Client: My target is a DUF6301 family protein from Thermomonosporaceae: MTNLKSMPYSEIIALVTDFHDLQWSWNPEEVDQLVARFGWTVEARRRRGMRLNTGFGMASGDIRFHRLERVGEISTRVSSSVAGETEDERAWLQDIFFQAVSAAESVLGEPTERRPGESRQVRWRAENTTIAVSWLSVVVKLSIFTNEYIDEHDEAVRLGL

My starting design is a 63-residue minibinder: VSPERLRDLRIIALGWRRNQLIDRAYAKQRRNAAFEAGLQRLLDADDDDDDFNFDAFYDAFFA

Here is the predicted structure of the unmutated complex.
């Protein structure tokens, strides 16, 4: 993969702001309106979620339903996916991750949690939702979760599921 | 933990694992029919399909 594309800093700020200010039902029936507002397209619909294109290619975004009743997660890549086969690619991903974290900090203030390791994540937990920037080895993503959903994900990880 | 709750938690974990593998496959994408078919099968897999071994499939098609 030779195309290194990332969301500009100002667009990350705008998207984080939109996530932070989101006054929304979290109702699966209202997803299409939200997706259209962000300028994204739906590629596929599944029982437990939706695959999106958010400007970073096929499957660059994801909507996941929680217990078939609510939306639990909205995620988008903010970088192209790269295999990290060269030091330049790895350094580029690292730079994009820290840039996205910086953009999110400018809107949200200090993170509430930093999760270290090979898959790094920085979280801003609020009363009902958590915004996160994630470095998932080959890609950087921006996400918003309901707190119930992300807490259940964390429990699944702790249980080795 | 009830069996129903355990299944709910497992569905979340499987979905995240599936998406992780999709991202890795996409990063390695090559322009040939076998690779593209493997990627499409991974994209089409159901999030709650307990019989689909995502890791074994990834290793067979993308490793």
């Amino acid at each position: 993969m030779t195309n290194l594309k990332s969301m500009p800093y100002s667009e990350i700020i705008a998207l984080v702001t939109d996530f932070h200010d989101l006054q929304w039902s979290w109702n699966p029936e209202e997803v299409d309106q939200l997706v259209a507002r962000f300028g994204w397209t739906v590629e596929a619909r599944r029982r437990r979620g939706m695959r999106l294109n958010t400007g970073f290619g096929m499957a660059s975004g994801d909507i996941r339903f929680h217990r078939l009743e609510r939306v639990g997660e909205i995620s988008t890549r903010v970088s192209s996916s790269v295999a990290g086969e060269t030091e330049d690619e790895r350094a580029w991903l690292q730079d994009i991750f820290f840039q996205a974290v910086s953009a999110a900090e400018s809107v949200l203030g200090e993170p509430t949690e930093r999760r270290p390791g090979e898959s790094r994540q920085v979280r801003w937990r609020a009363e009902n939702t958590t915004i996160a920037v994630s470095w998932l080895s080959v890609v950087v993503k921006l996400s918003i979760f309901t707190n119930e959903y992300i807490d259940e994900h964390d429990e699944a990880v702790r249980l080795g599921l | 933990v009830s069996p129903e709750r355990l299944r709910d938690l497992r569905i979340i974990a499987l979905g995240w694992r599936r998406n992780q593998l999709i991202d890795r496959a996409y990063a390695k994408q090559r322009r040939n029919a076998a690779f593209e078919a493997g990627l499409q099968r991974l994209l089409d897999a159901d999030d709650d399909d307990d019989d689909f071994n995502f890791d074994a499939f990834y290793d067979a098609f993308f490793a």

What does the site look like?

Consultant: The binder's first helix runs from the target's Glu152 to Leu161 stretch, across strands bearing Arg64, Arg77 and Lys141, to loops around Ala83 and Val138. Its second helix and the acidic loop after it meet target Met58, Arg46, Arg47 and Arg48. All structures here, and every gain, loss or unchanged outcome, are computed rather than measured.

Client: What happens with Ala13→Gly, Arg24→Asn and Tyr26→His in the binder's first helix?

Consultant: The original residues rest against target Leu161, Val138 and Arg77, respectively. The mutant is predicted to be tolerated. The first two contacts fade while His26 hydrogen-bonds to Arg77, perhaps compensating. Only an improvement replaces the parent, our best design so far, so the starting design stays.

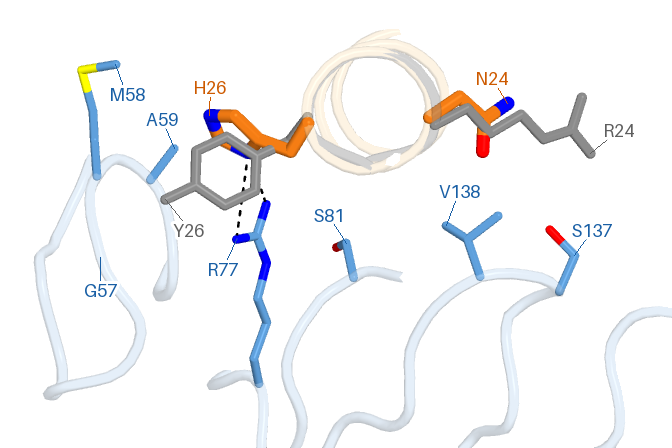
Tyr26→His and Arg24→Asn near target Arg77 and Val138, with old side chains gray, new ones orange and target residues blue. Throughout, dashed lines are the polar contacts of just the one model drawn; the text follows the consensus of the predictions, so the two can differ.

Client: And Asp8→Glu with Asn19→Ser?

Consultant: In the same helix, Asp8 grazes target Arg67, and Asn19 hydrogen-bonds to target Asp62. Predicted affinity increases, making this the parent. The longer Glu8 forms a salt bridge with target Arg48, and Ser19 hydrogen-bonds to target Arg64 and Lys141. Better pairing with these basic residues may explain the gain, though neither mutation is isolated.

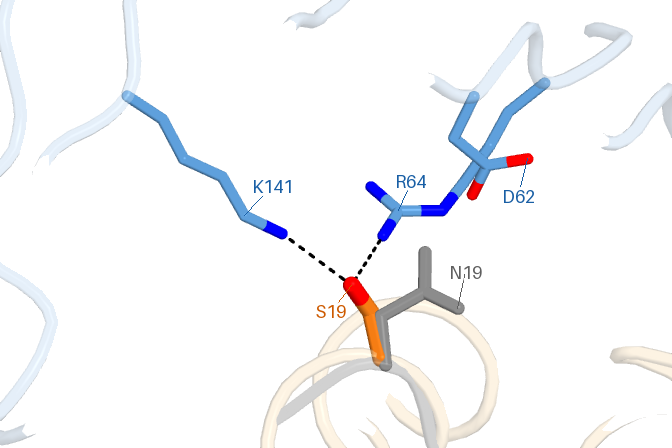
Asn19→Ser beside target Asp62, Arg64 and Lys141.

Client: What about Ile11→Asp and Arg18→Tyr?

Consultant: These first-helix residues lie against target Arg48 and Arg46, respectively. The mutant is predicted to bind worse. Tyr18 hydrogen-bonds to Arg46 and Asp11 pairs with Arg48, while binder Glu8 switches to target Arg67, near the like-charged Glu152. That rearrangement, or losing isoleucine's hydrophobic bulk, may be the cost.

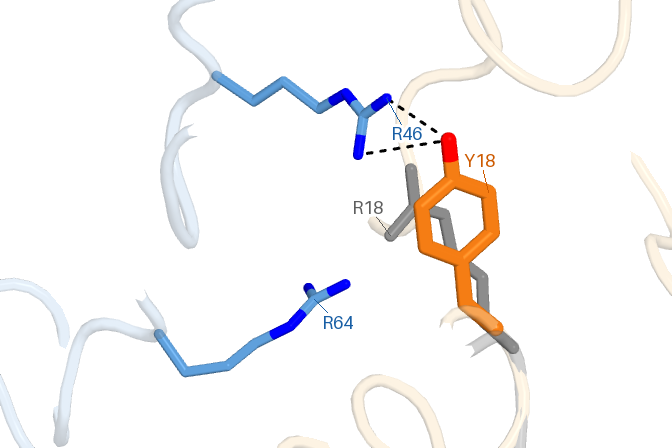
Arg18→Tyr beside target Arg46 and Arg64.

Client: How do Arg18→Lys and Asp46→Glu fare?

Consultant: Arg18 touches target Arg46. Asp46, in the binder's loop, forms a salt bridge with that arginine and hydrogen-bonds to the backbone of target Arg47 and Arg48. Predicted affinity is about the same. Glu46 keeps only some of those contacts, but both mutations preserve charge, which may suffice.

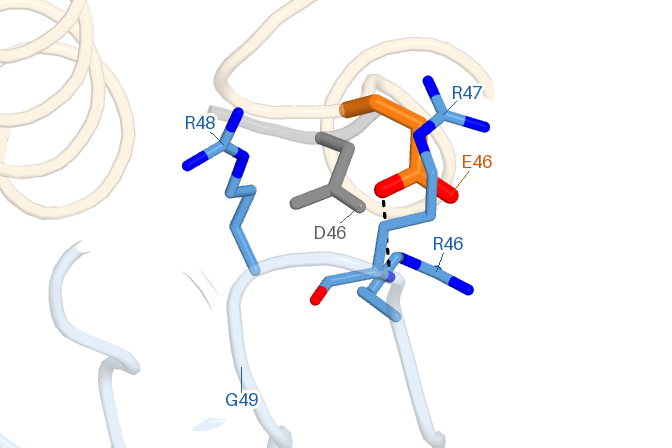
Asp46→Glu beside target Arg46, Arg47 and Arg48.

Client: What about Trp16→Met and Gln20→Glu?

Consultant: Midway along the first helix, Trp16 nestles among target Arg64, Phe145, Ile150 and His153, hydrogen-bonding to Glu73 and Tyr149. Gln20 skims target Ser119. The pair is predicted to be tolerated. Met16 meets target His153 and Val157, and Glu20 has no lasting partner. The tryptophan seems less essential than its contacts suggest.

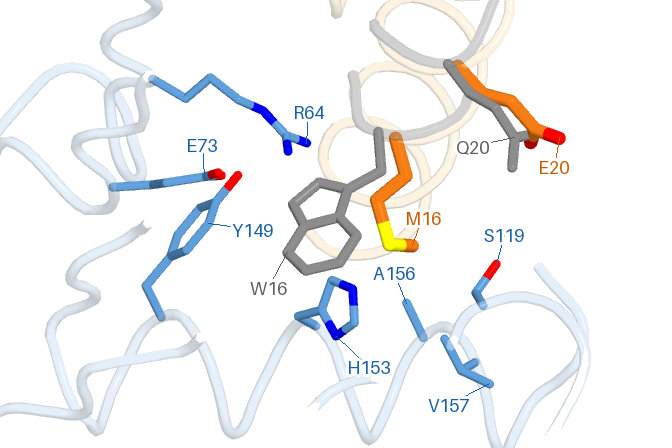
Trp16→Met and Gln20→Glu with target Ser119, His153 and Val157.

Client: And Glu8→Asp, Trp16→Glu and Tyr26→Ile?

Consultant: Glu8 pairs with target Arg48, Trp16 occupies the patch around target Phe145, and Tyr26 leans on target Arg77. Predicted affinity holds steady. Asp8 and Glu16 form salt bridges with target Arg67 and Arg64, respectively, possibly offsetting the lost aromatic packing, while Ile26 makes only glancing contacts.

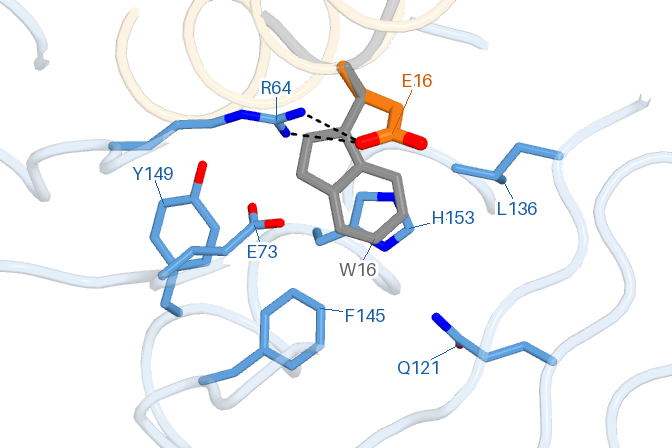
Trp16→Glu among target Arg64, Glu73 and Phe145.

Client: What do Glu8→Tyr and Leu43→Met do?

Consultant: Glu8 contacts target Arg48 and Arg67, and Leu43, on the second helix, sits against target Arg51 and Met58. The mutations are predicted to be damaging. Met43 keeps those partners, while Tyr8 trades the salt bridge for a hydrogen bond to target His66. Losing an acid among arginines is a plausible cause, though Met43 may contribute.

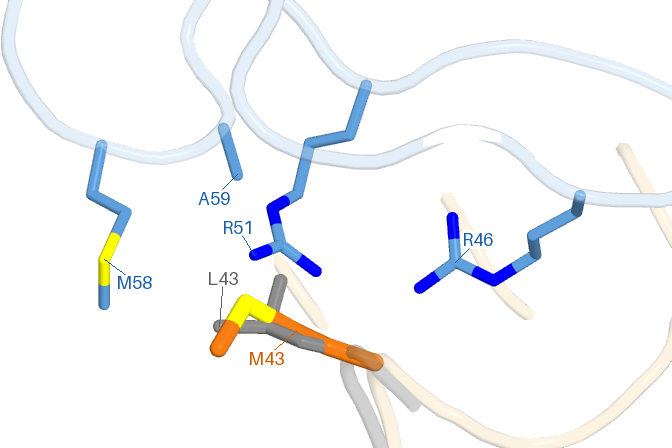
Leu43→Met beside target Arg51 and Met58.

Client: How about Leu6→Met, Ala45→Val and Asp46→Lys?

Consultant: Leu6, early in the first helix, touches target Leu161. In the loop, Ala45 brushes target Arg46 and Asp46 pairs with it. This mutant is predicted to bind about as well as the parent. Met6 and Val45 keep similar contacts, while Lys46 disengages, suggesting that the acid at binder position 46 is dispensable.

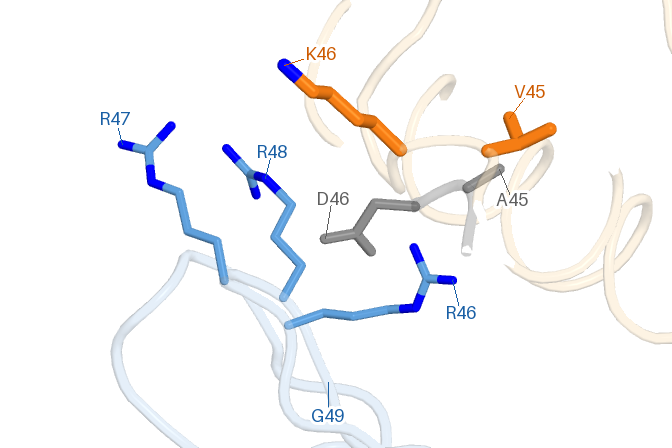
Asp46→Lys and Ala45→Val near target Arg46, Arg47 and Arg48.

Client: And Arg5→Gln, Arg18→Ser and Tyr26→Trp?

Consultant: Arg5 forms salt bridges with target Glu152 and Glu155 but sits near Arg67. Arg18 and Tyr26 touch target Arg46 and Arg77. Predicted affinity is essentially unchanged. Gln5 and Ser18 hydrogen-bond to target Arg67 and Arg51, and Trp26 extends to target Met58. Reduced repulsion may balance the lost salt bridges.

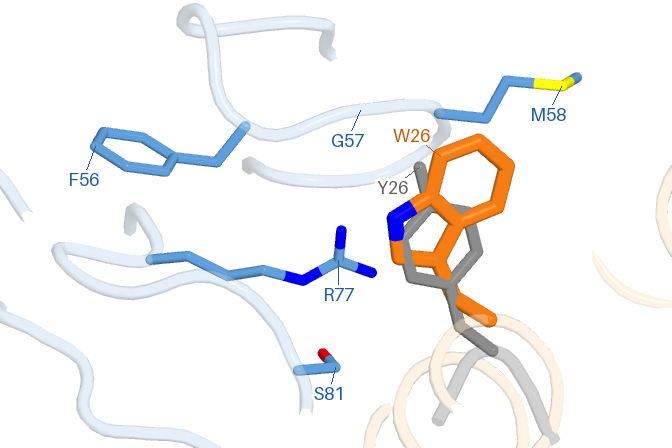
Tyr26→Trp beside target Gly57, Met58 and Arg77.

Client: What happens with Asp23→Phe, Asp46→Tyr and Asp47→Gln?

Consultant: All three acids form salt bridges: helical Asp23 with target Arg77 and Lys141, Asp46 with target Arg46, and Asp47 with target Arg46 and Arg64. Predicted affinity is lower. Phe23 lies against target Leu136 and Val139, and the new loop residues find hydrogen bonds, but these probably cannot replace charge pairing on so basic a surface.

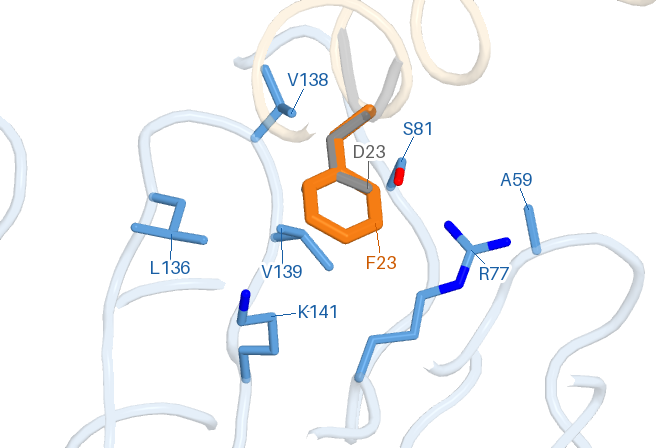
Asp23→Phe among target Arg77, Leu136, Val139 and Lys141.

Client: What about Ser19→Asn with Tyr26→Ile?

Consultant: Ser19 hydrogen-bonds to target Arg64 and Lys141, and Tyr26 rests on target Arg77. The combination is predicted to be tolerated. Asn19 returns to target Asp62, Ile26 makes light contact, and binder Leu39 reaches target Met58. Serine itself therefore seems unnecessary at position 19.

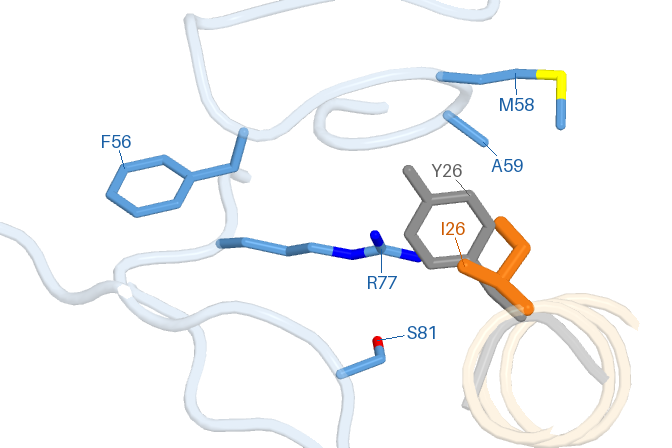
Tyr26→Ile near target Met58, Arg77 and Ser81.

Client: And Ser19→Lys with Asp47→Glu?

Consultant: Ser19 has those same hydrogen bonds, and Asp47 pairs with target Arg46 and Arg64. Predicted affinity stays level. Glu47 preserves both salt bridges, and Lys19 adds others with target Asp62 and Glu73. These may only repay the cost of stripping water from the charges.

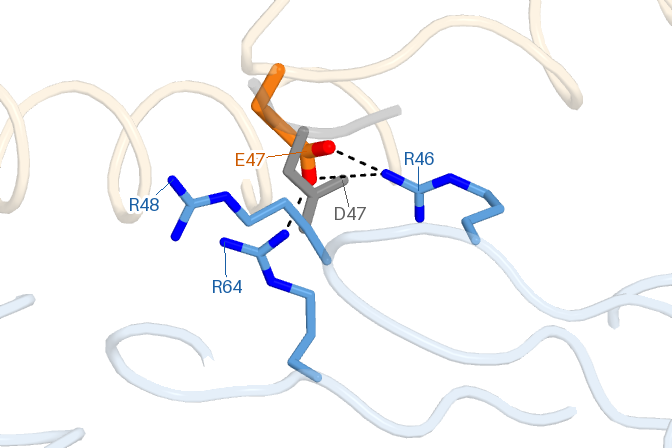
Asp47→Glu beside target Arg46, Arg48 and Arg64.

Client: How do Arg5→Asp, Trp16→Glu and Ser19→Asn fare?

Consultant: Arg5 pairs with target Glu152 and Glu155, Trp16 covers the patch around target Phe145, and Ser19 bonds to target Arg64 and Lys141. The mutant is predicted to bind comparably. Asp5 pairs with target Arg67, while Glu16 and Asn19 hydrogen-bond to target His153 and Asp62. With both charges nearby, binder position 5 apparently accepts either.

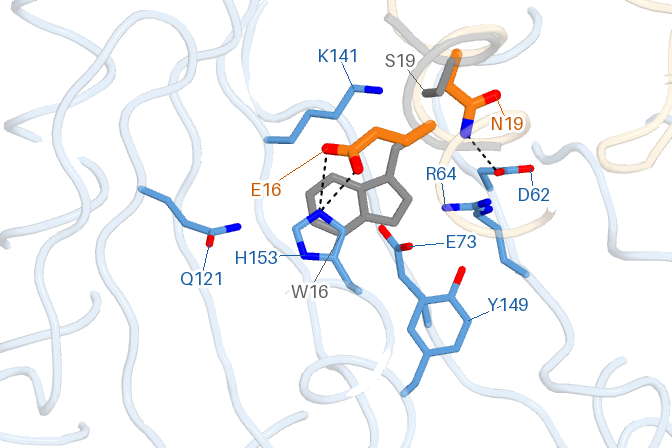
Trp16→Glu and Ser19→Asn near target Asp62, Arg64 and His153.

Client: What about Gly15→Ser, Arg24→Met and Ala27→Ser?

Consultant: Along the first helix, Gly15 grazes target Arg64, Arg24 touches target Val138, and Ala27 fits against the target's Ser81 to Ala83 loop. These mutations are predicted to be tolerated. Ser15 hydrogen-bonds to Arg64, Met24 loosens its contact and Ser27 keeps its neighbors, so small gains and losses may cancel.

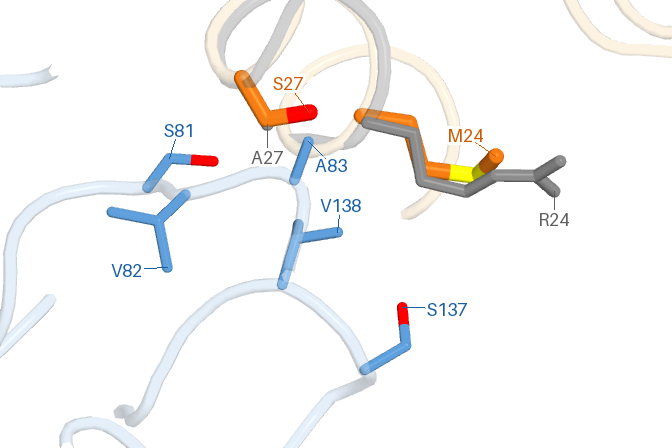
Ala27→Ser and Arg24→Met near target Ser81, Ala83 and Val138.

Client: And Leu6→Met, Glu8→Gln and Leu43→Val?

Consultant: Leu6 touches target Leu161, Glu8 pairs with target Arg48, and Leu43 meets target Arg51 and Met58. Predicted affinity decreases. Met6 keeps its contact, but Gln8 loses the salt bridge and the shorter Val43 misses Met58. Since Met6 was tolerated earlier, the other two are likelier causes, though their effects cannot be separated.

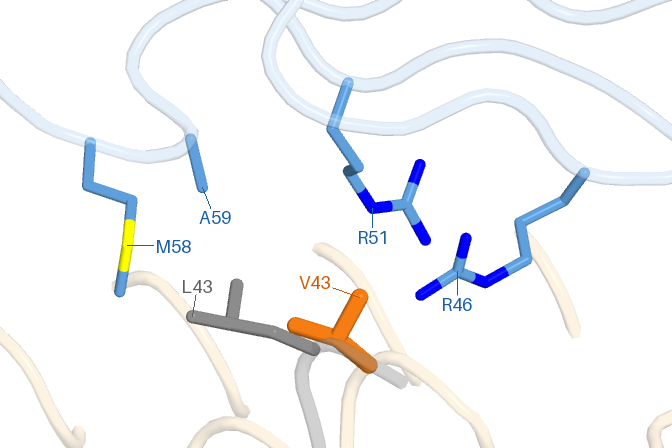
Leu43→Val beside target Arg51 and Met58.

Client: What do Tyr26→Ile, Ala27→Gly and Asp46→Glu do?

Consultant: Tyr26 leans on target Arg77, Ala27 on the loop around target Ala83, and Asp46 on target Arg46 through Arg48. The combination is predicted to be advantageous and becomes the parent. Gly27 makes a backbone-to-backbone hydrogen bond with Ala83, and binder Asp23 gains a backbone hydrogen bond to target Ser81. Removing the methyl group may let the helix approach more closely. Ile26 and Glu46 appeared in neutral mutants, which points toward glycine without isolating it.

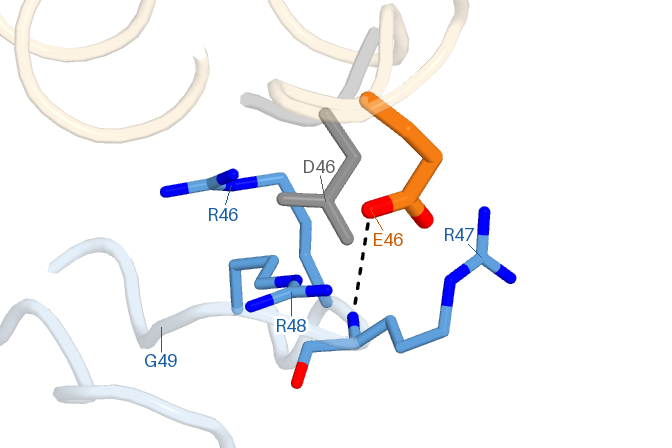
Asp46→Glu near target Arg46, Arg47 and Arg48.

Client: How about Leu6→Ala, Leu9→Ile and Ala13→Arg?

Consultant: Leu6 and Ala13 touch target Leu161, and Leu9, between them on the helix face, meets target Glu152 and Glu155. Predicted affinity is higher, so this becomes the parent. Ala6 keeps its contact, and Ile9 adds target Ala156 and Leu161. Arg13 lies along target Val157 and Leu161, hydrogen-bonding to the latter's backbone. Fuller coverage of this hydrophobic patch probably helps.

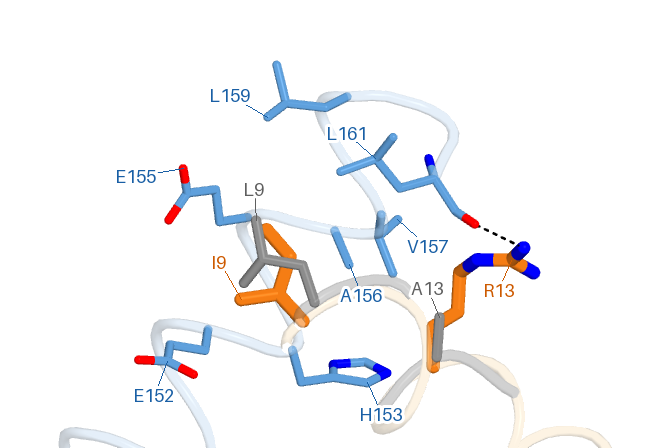
Leu9→Ile and Ala13→Arg beside target Ala156, Val157 and Leu161.

Client: And Arg13→Ala with Trp16→Glu?

Consultant: Arg13 holds target Val157 and Leu161, while Trp16 contacts target Glu73, Phe145, Tyr149, Ile150 and His153. The mutant is predicted to bind worse, so the parent stays. Ala13 scarcely reaches the target, and Glu16 retains only His153. Glu16 was tolerated in earlier mutants, so losing Arg13 seems the likelier cause, although tryptophan may matter more in this parent.

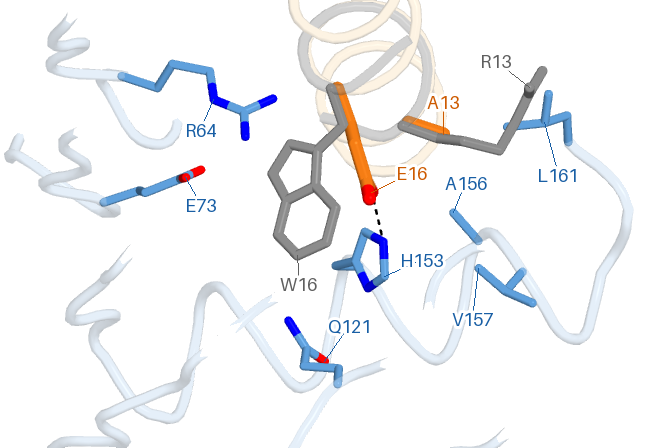
Trp16→Glu and Arg13→Ala near target His153, Val157 and Leu161.

Client: Which design is best overall?

Consultant: The one carrying Leu6→Ala, Asp8→Glu, Leu9→Ile, Ala13→Arg, Asn19→Ser, Tyr26→Ile, Ala27→Gly and Asp46→Glu. It is predicted to bind far better than the starting design, with a confidently modelled interface. Its sequence is: VSPERAREIRIIRLGWRRSQLIDRAIGKQRRNAAFEAGLQRLLDAEDDDDDFNFDAFYDAFFA

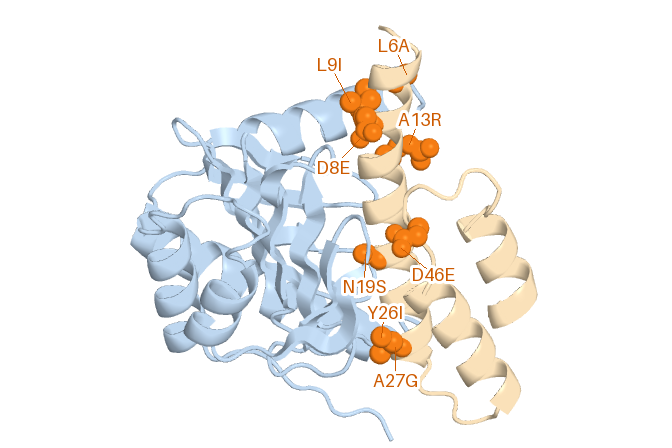
The whole final complex, with the target pale blue, the binder pale orange and side chains that differ from the start as orange spheres.

Client: So what does this target want from a binder?

Consultant: The predictions favor acids facing its basic surface: binder Glu8 and Asp48 by target Arg48, Asp23 by target Arg77 and Lys141, and Asp47 by target Arg64. They also favor binder Ile9 and the long Arg13 side chain around target Leu161, hydrophobic Ile11 and Leu43 against target Arg48 and Met58, and tiny Gly27 beside target Ala83. These preferences are inferred from combined mutations.

Binder positions 5, 19, 26 and 46 accept varied side chains, as does 16 in some backgrounds. The combinations to avoid are those predicted to be damaging: removing the acids at 23, 46 and 47 together, neutralizing Glu8 while replacing Leu43, pairing Asp11 with Tyr18, and giving up Arg13 along with Trp16.